The target is an ester cyclase from Anaeromyxobacter.

Target sequence: MAVDIKQSHRRLFEEAWTKGNFGVFDEICDRGYRGHDPMTGDTDLEQTRETCRMYRSAFPDVKPTFLGSYADGDTVVTHWRMTGTHRGALMGIEPTGTRCTVEGISLAKFKGGKIVEEWTQWDGLGLLRQLGVAPTAQPGAGARPPETRPHA

Starting minibinder sequence: SRRRRGKTKLEQVMEIIQEVNQKIQKEELIQDVLDQFVKNFEEENGGDEELSEEEEEEVLDYLEGMTFEELTKLLVKLQR

The two are predicted to dock like this:
């Protein structure tokens, strides 16, 4: 059981993100799927598919690397890294040609062999920093790597 | 939150981590947007006027109601 849901979660990443097979969301995710992501907030299945399509359009060579996969009952946590080259528009940001790397954790809750809910944490601001999006920075000129600092 | 009811400890921890990180990232992005807005305001007024503390707080309140994606699009637009 646990091995199957680990494999299902990894297959979702490989088919949707690496291969661009967005039909995989219908195979692996429940129709009532809810996703939670710091960049989009709460999404339904179609909105999640569209978000994946958006990032793939901006990073056509996006590729996950799986750093770890853990299961507890019907829950899988996948620790991943995504790499890709910014070749398409993203949220109004014109292609920069920058090779970007972000890391994240996605927790998927399975029911009846399908994902019903998923929580993702990743450094979306860090991605924006890699793309040179900052009000006082010198855009496009070797912008500083993304920086994570606590703010009160 | 209702999402913590009936959840495993792992799910609860992930929700807390996500909520904390979302807040931190959004607050930093809001500051970036505000900084750009203030810069644009000063440039439009030849550097002769600054936003008052009250005006700045009004802008902050407006930005706090926006999503991360909306803030990103706004920041990019302000940089044009």
């Amino acid at each position: 059981m646990a091995v199957d849901i680990k494999q299902s979660h990894r297959r979702l990443f490989e088919e949707a993100w690496t291969k661009g097979n967005f039909g995989v969301f219908d195979e692996i995710c429940d129709r009532g799927y809810r996703g939670h992501d710091p960049m989009t907030g709460d999404t339904d299945l179609e909105q999640t598919r569209e978000t994946c399509r958006m990032y793939r359009s901006a990073f056509p060579d996006v590729k996950p690397t799986f750093l770890g996969s853990y299961a507890d009952g019907d829950t899988v946590v996948t620790h991943w890294r995504m790499t890709g080259t910014h070749r398409g528009a993203l949220m109004g940001i014109e292609p920069t040609g920058t090779r970007c790397t972000v890391e994240g954790i996605s927790l998927a809750k399975f029911k009846g062999g399908k994902i019903v809910e998923e929580w993702t944490q990743w450094d979306g601001l860090g991605l924006l920093r890699q793309l040179g999006v900052a009000p006082t920075a010198q855009p496009g000129a070797g912008a500083r790597p993304p920086e994570t600092r606590p703010h009160a | 939150s209702r999402r913590r009811r009936g959840k495993t400890k792992l799910e609860q921890v992930m929700e807390i981590i996500q909520e904390v990180n979302q807040k931190i990232q959004k607050e930093e992005l809001i500051q970036d947007v505000l900084d750009q807005f203030v810069k644009n305001f000063e440039e439009e007024n030849g550097g002769d006027e600054e936003l008052s503390e009250e005006e700045e707080e009004e802008v902050l309140d407006y930005l706090e109601g926006m999503t991360f994606e909306e803030l990103t699009k706004l920041l990019v637009k302000l940089q044009r």

The structures here are predicted, and every binding outcome is inferred from them rather than measured.

Trial 1. With the starting design as the parent, what does the replacement K73I in binder helix 3 do?

Result: Predicted binding is essentially unchanged, so the parent stays. Isoleucine rests against target M91 just as lysine does, which suggests that the hydrocarbon stem of lysine already supplies enough nonpolar surface. Binder R80 loses its hydrogen bond to the backbone of target G92 at no evident cost.

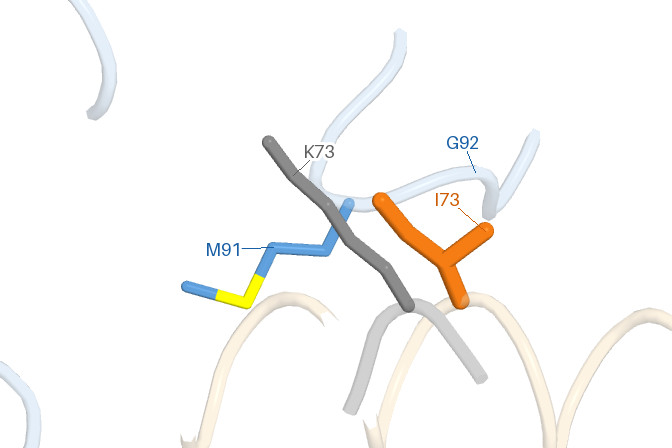
K73I near target M91 and G92, with the old side chain gray, the new one orange and target residues blue. Here and below, any dashes link polar atoms that lie close in one sampled model; the text follows the consensus of the predictions, so the two can differ.

Trial 2. What happens when E28R reverses a charge in binder helix 1?

Result: The complex is predicted to be about as stable as before, and the replacement is dropped. Glutamate touches target L125, forms a salt bridge with R129 and hydrogen-bonds to H151. Arginine keeps only the L125 contact and puts a positive charge beside R129, which also loses its bridge to binder D32. These charge pairs appear to contribute little overall.

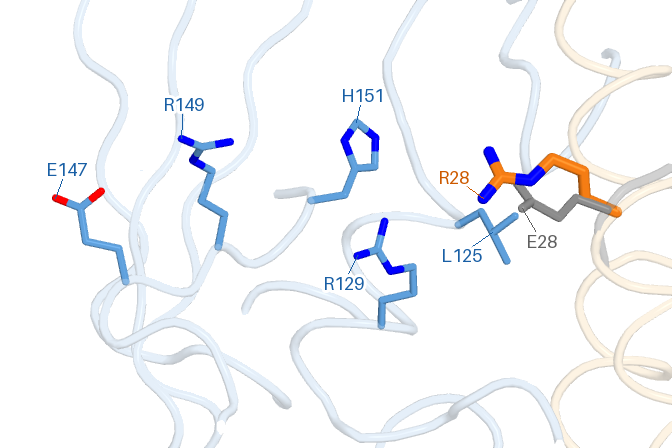
E28R with target L125, R129 and H151.

Trial 3. Does K39R, farther along helix 1, matter?

Result: No real change in binding is expected, and the parent stands. Neither lysine nor arginine makes lasting contact with the target here, and the charge is the same.

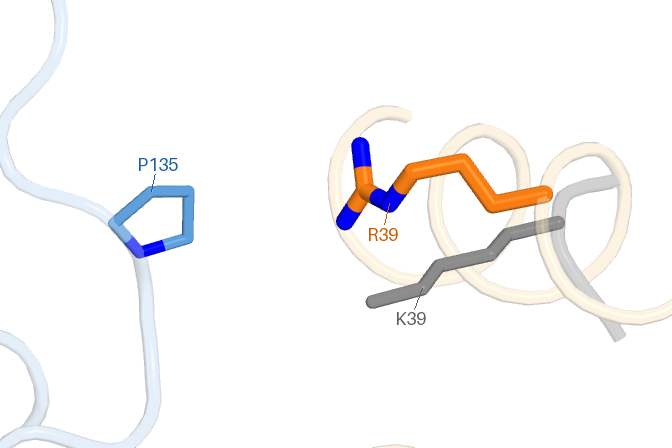
K39R shown with target P135.

Trial 4. How does the design respond to a nonpolar side chain at binder position 28, E28L?

Result: It is expected to bind about as well as the parent, which is retained. Leucine preserves the contact with target L125 but gives up the polar links to R129 and H151, and the salt bridge from binder D32 disappears again. Acidic, basic and nonpolar side chains all reach L125 from this position and fare alike.

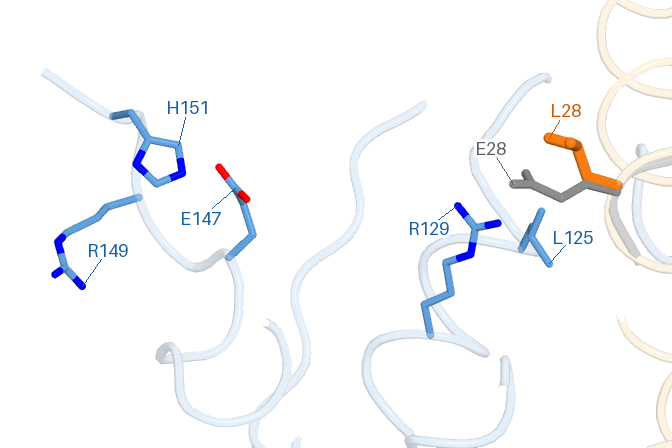
E28L with target L125, R129 and H151.

Trial 5. What comes of T72V in helix 3?

Result: Predicted binding holds level, so threonine stays. Valine has nearly the same shape, with a methyl in place of the hydroxyl, and meets the same target residues, M91 and L128. Elsewhere, binder Q25 stops packing against target L125 and binder R80 loses its bond to target G92, without apparent consequence.

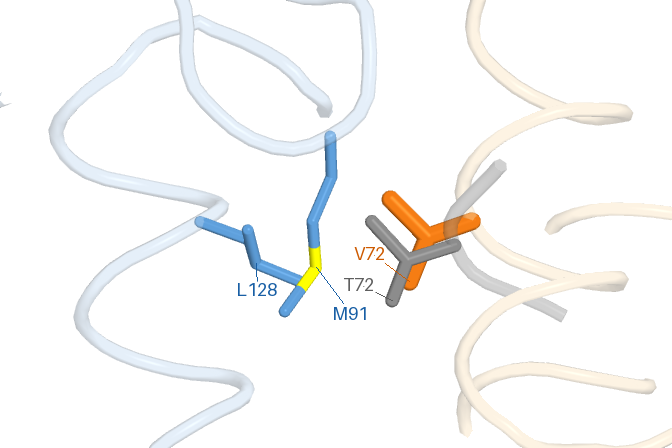
T72V beside target M91 and L128.

Trial 6. What is the effect of K7M, near the start of helix 1?

Result: It is predicted neither to boost nor to diminish binding, and is not kept. The lysine's salt bridge with target E117 gives way to methionine lying against target W119, while binder Q25 picks up target M39. The nonpolar gains may simply offset the lost charge pair.

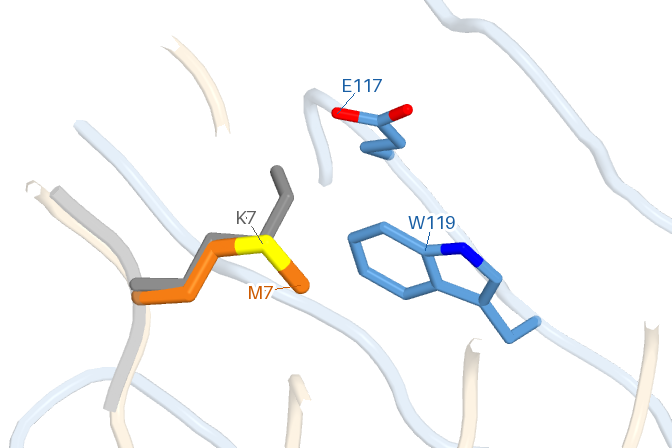
K7M with target E117 and W119.

Trial 7. Does the larger, aromatic side chain of I24Y in helix 1 make a difference?

Result: Expected binding is much the same, and the parent remains. Tyrosine, like isoleucine, finds no consistent partner on the target, so its extra surface seems to go unused. Binder Q25 gains a contact with target M39, and binder R80 lets go of target G92.

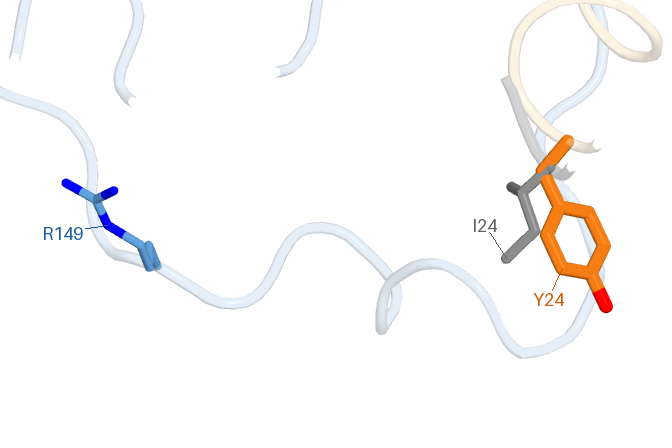
I24Y shown with target R149.

Trial 8. What follows from Q25H/Q79F, in helices 1 and 3?

Result: This variant is expected to be a far weaker binder and is discarded. In the parent, Q25 hydrogen-bonds to the backbone of target W122, G124 and L125, and binder Q79 to that of target A134. The variant cannot be placed reliably on the target, so its contacts are unknown. Histidine may fail to match the reach and geometry of a glutamine amide, and a phenylalanine side chain cannot make such bonds. Either replacement, or both, could be responsible.

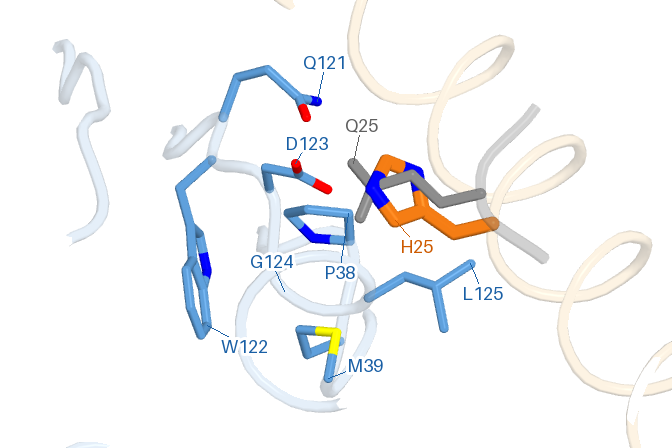
Q25H with target W122, G124, L125 and their neighbors.

Trial 9. How does D32I in helix 1 affect the complex?

Result: It is predicted to stabilize the complex, and this design becomes the parent. Aspartate pairs with target R129 and touches P135, whereas isoleucine keeps only P135. A branched hydrocarbon plausibly suits the nonpolar proline ring better, and it avoids the cost of stripping water from a charge. Trials 2 and 4 already suggest that the salt bridge is dispensable. Binder L10 also shifts from target L107 to D72.

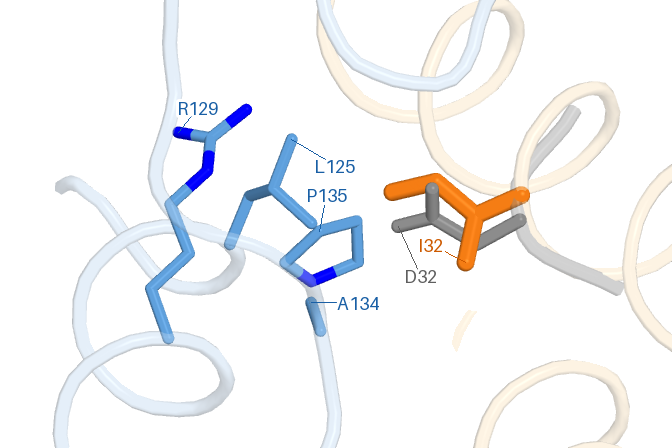
D32I near target R129, A134 and P135.

Trial 10. What does removing a charge from helix 2 with E56Q do?

Result: The predicted stability of the complex is about the same, so the parent is kept. Neither side chain engages the target steadily. Contacts shuffle along helix 1, where binder L10 returns to target L107 and binder E15 approaches the similarly charged target E117, with no net effect.

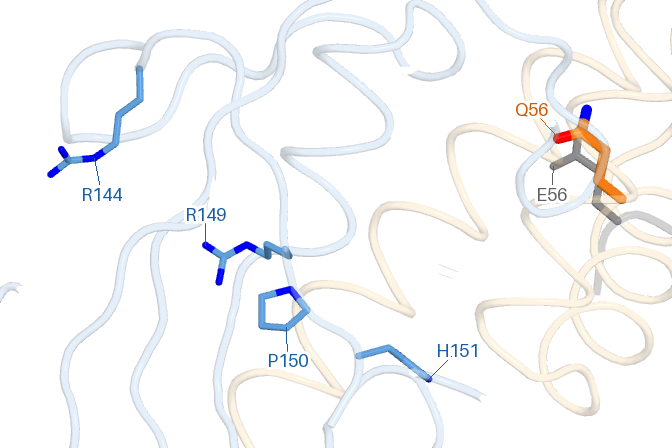
E56Q shown with target R144, R149, P150 and H151.

Trial 11. How does D35E/F68V, in helices 1 and 3, compare with the parent?

Result: The pair is predicted to diminish binding and is set aside. Binder position 35 has no regular target contact with either acid. Binder F68, however, spans target M39, G124, L125 and L128, while the smaller valine reaches only M39. Reduced coverage of this nonpolar patch is the likelier cause, although the replacements are not tested separately.

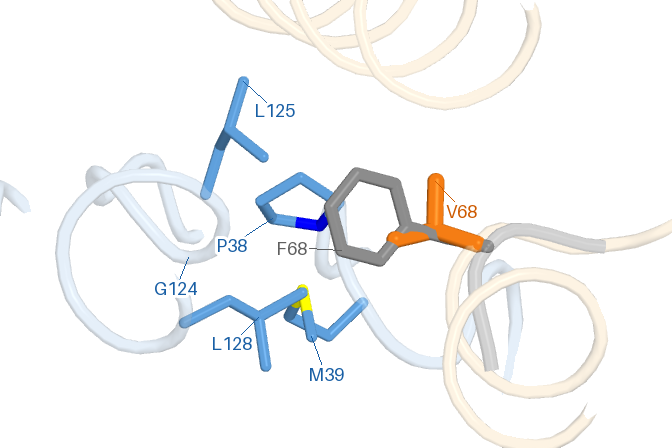
F68V with target M39, G124, L125 and L128.

Trial 12. What about V38Q/E56F, in helices 1 and 2?

Result: This design is expected to bind on a par with the parent, and neither replacement is carried forward. Both positions lack steady target contacts before and after, which probably explains why their polarity matters so little. Binder L10 again moves from target D72 to L107.

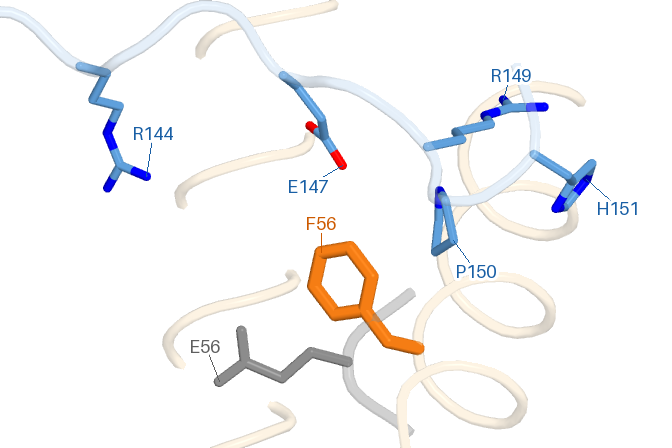
E56F shown with target R144, E147, R149 and H151.

Trial 13. What happens with Q18S/E69M, in helices 1 and 3?

Result: A stronger binder is expected, and both replacements enter the parent. Where binder E69 touches only target M91, methionine lies against M39, M54 and M91, and its backbone hydrogen-bonds to that of M39. A flexible nonpolar chain seems well matched to this methionine cluster. Meanwhile, serine only grazes target W119 and Q121, against which binder Q18 had settled, and binder E11 loses target L107. The contacts point toward E69M, but its share is not isolated.

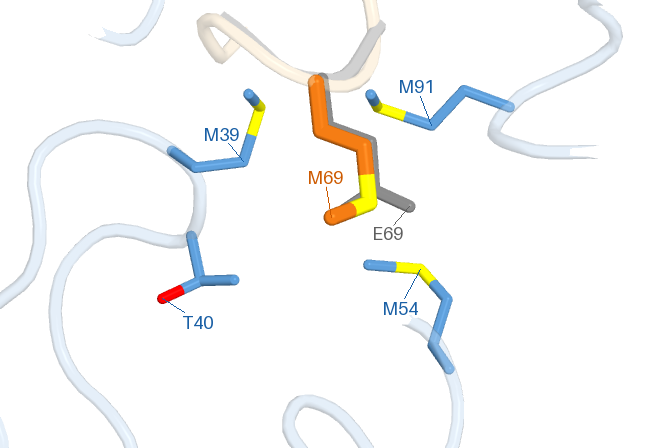
E69M among target M39, T40, M54 and M91.

Trial 14. What does exchanging one ring for another with F68H in helix 3 do?

Result: The replacement is predicted to destabilize the complex, so the parent stays. Histidine retains target M39 but loses G124, L125 and L128, as valine does. Being aromatic is apparently insufficient when the ring is smaller and more polar. New contacts from binder L10 to target V77 and binder E11 to target T75 do not make up the difference.

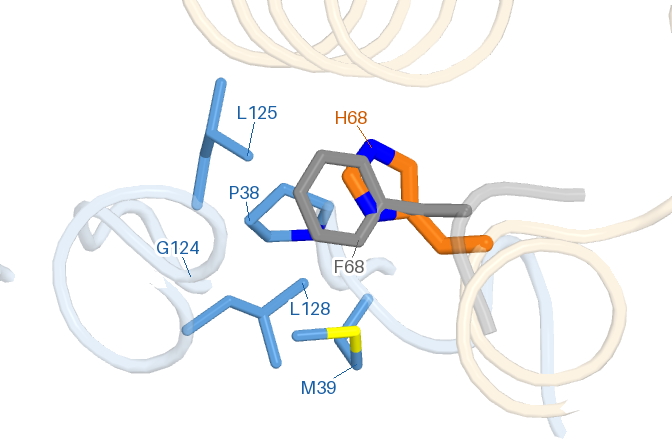
F68H with target M39, G124, L125 and L128.

Trial 15. How does L29F/F68M, in helices 1 and 3, fare?

Result: Predicted binding is comparable to that of the parent, which remains in place. Binder F29 touches target L125 and L128, just as leucine does. Binder M68 gives up target G124 and L128 but holds M39 and L125, adds P38 and forms a backbone hydrogen bond with M39. Keeping L125 and adding these contacts may be what separates methionine from valine and histidine. Next door, binder M69 stops packing against target M39.

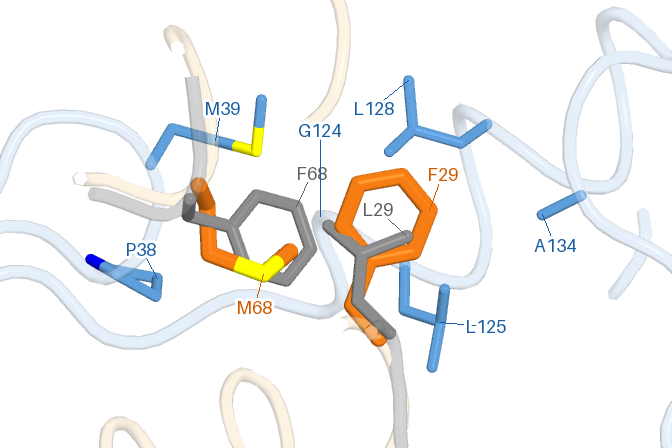
L29F/F68M with target P38, M39, L125 and L128.

Trial 16. What is the outcome of I17A/F68M, also in helices 1 and 3?

Result: This pair is predicted to boost binding and gives the new parent. Binder M68 again trades target G124 and L128 for P38 and the backbone bond to M39. Binder I17 has no steady target contact, and alanine merely brushes target Q121. The contrast with trial 15 could mean that I17A helps, or that L29F cancels a benefit of F68M. The contacts do not settle which.

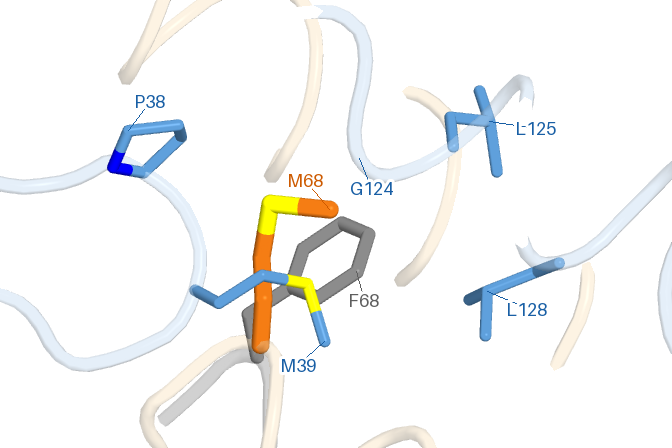
F68M with target P38, M39, G124, L125 and L128.

Trial 17. Does E27H in helix 1 alter binding?

Result: Little difference is predicted, and the parent is retained. Neither glutamate nor histidine keeps in touch with the target, and a new contact between binder E11 and target T75 brings no evident benefit.

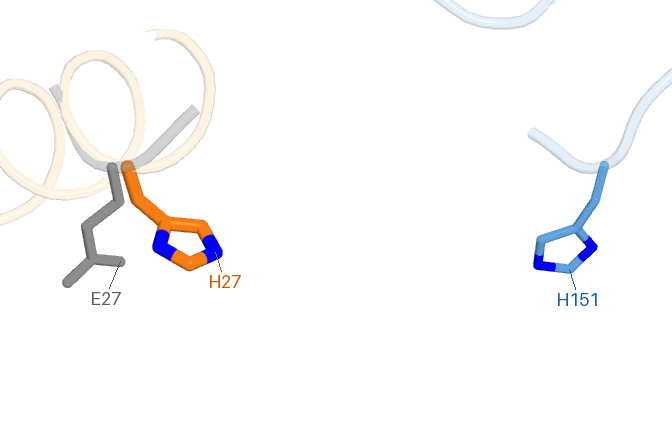
E27H shown with target H151.

The best design overall comes from trial 16. It carries I17A/Q18S/D32I/F68M/E69M and is expected to be a far stronger binder than the starting design.

Final sequence: SRRRRGKTKLEQVMEIASEVNQKIQKEELIQIVLDQFVKNFEEENGGDEELSEEEEEEVLDYLEGMTMMELTKLLVKLQR

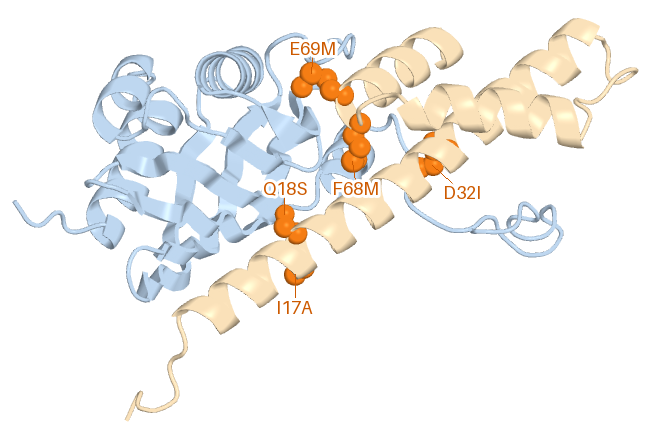
The final complex, with the target pale blue, the binder pale orange and the side chains that differ from the start as orange spheres.

Against this target, the predictions favor nonpolar side chains fitted to its nonpolar patches. Binder position 32 does better with isoleucine than aspartate against target P135. Position 68 suits phenylalanine or methionine, which bridge target M39 and L125. Methionine at position 69 sits against target M54 and M91, and the backbones of binder M68 and M69 both bond to target M39. These methionines are favored alongside small residues at binder positions 17 and 18, so the credit remains shared.

The modelled interface also rests on binder L10 and M14 against target V77, I105 and L107, and on binder L29, T72 and V76 against the target surface formed by M91, I93, L125 and L128. Glutamines at binder positions 25 and 79 supply hydrogen bonds to the target backbone and are best preserved.

The predictions argue against exchanging those glutamines together for ring side chains, and against a short or polar residue at binder position 68. They show little dependence on salt bridges to target R129 or E117, and no gain from the replacements tried at binder positions 24, 27, 38, 39 and 56, which do not hold contact with the target.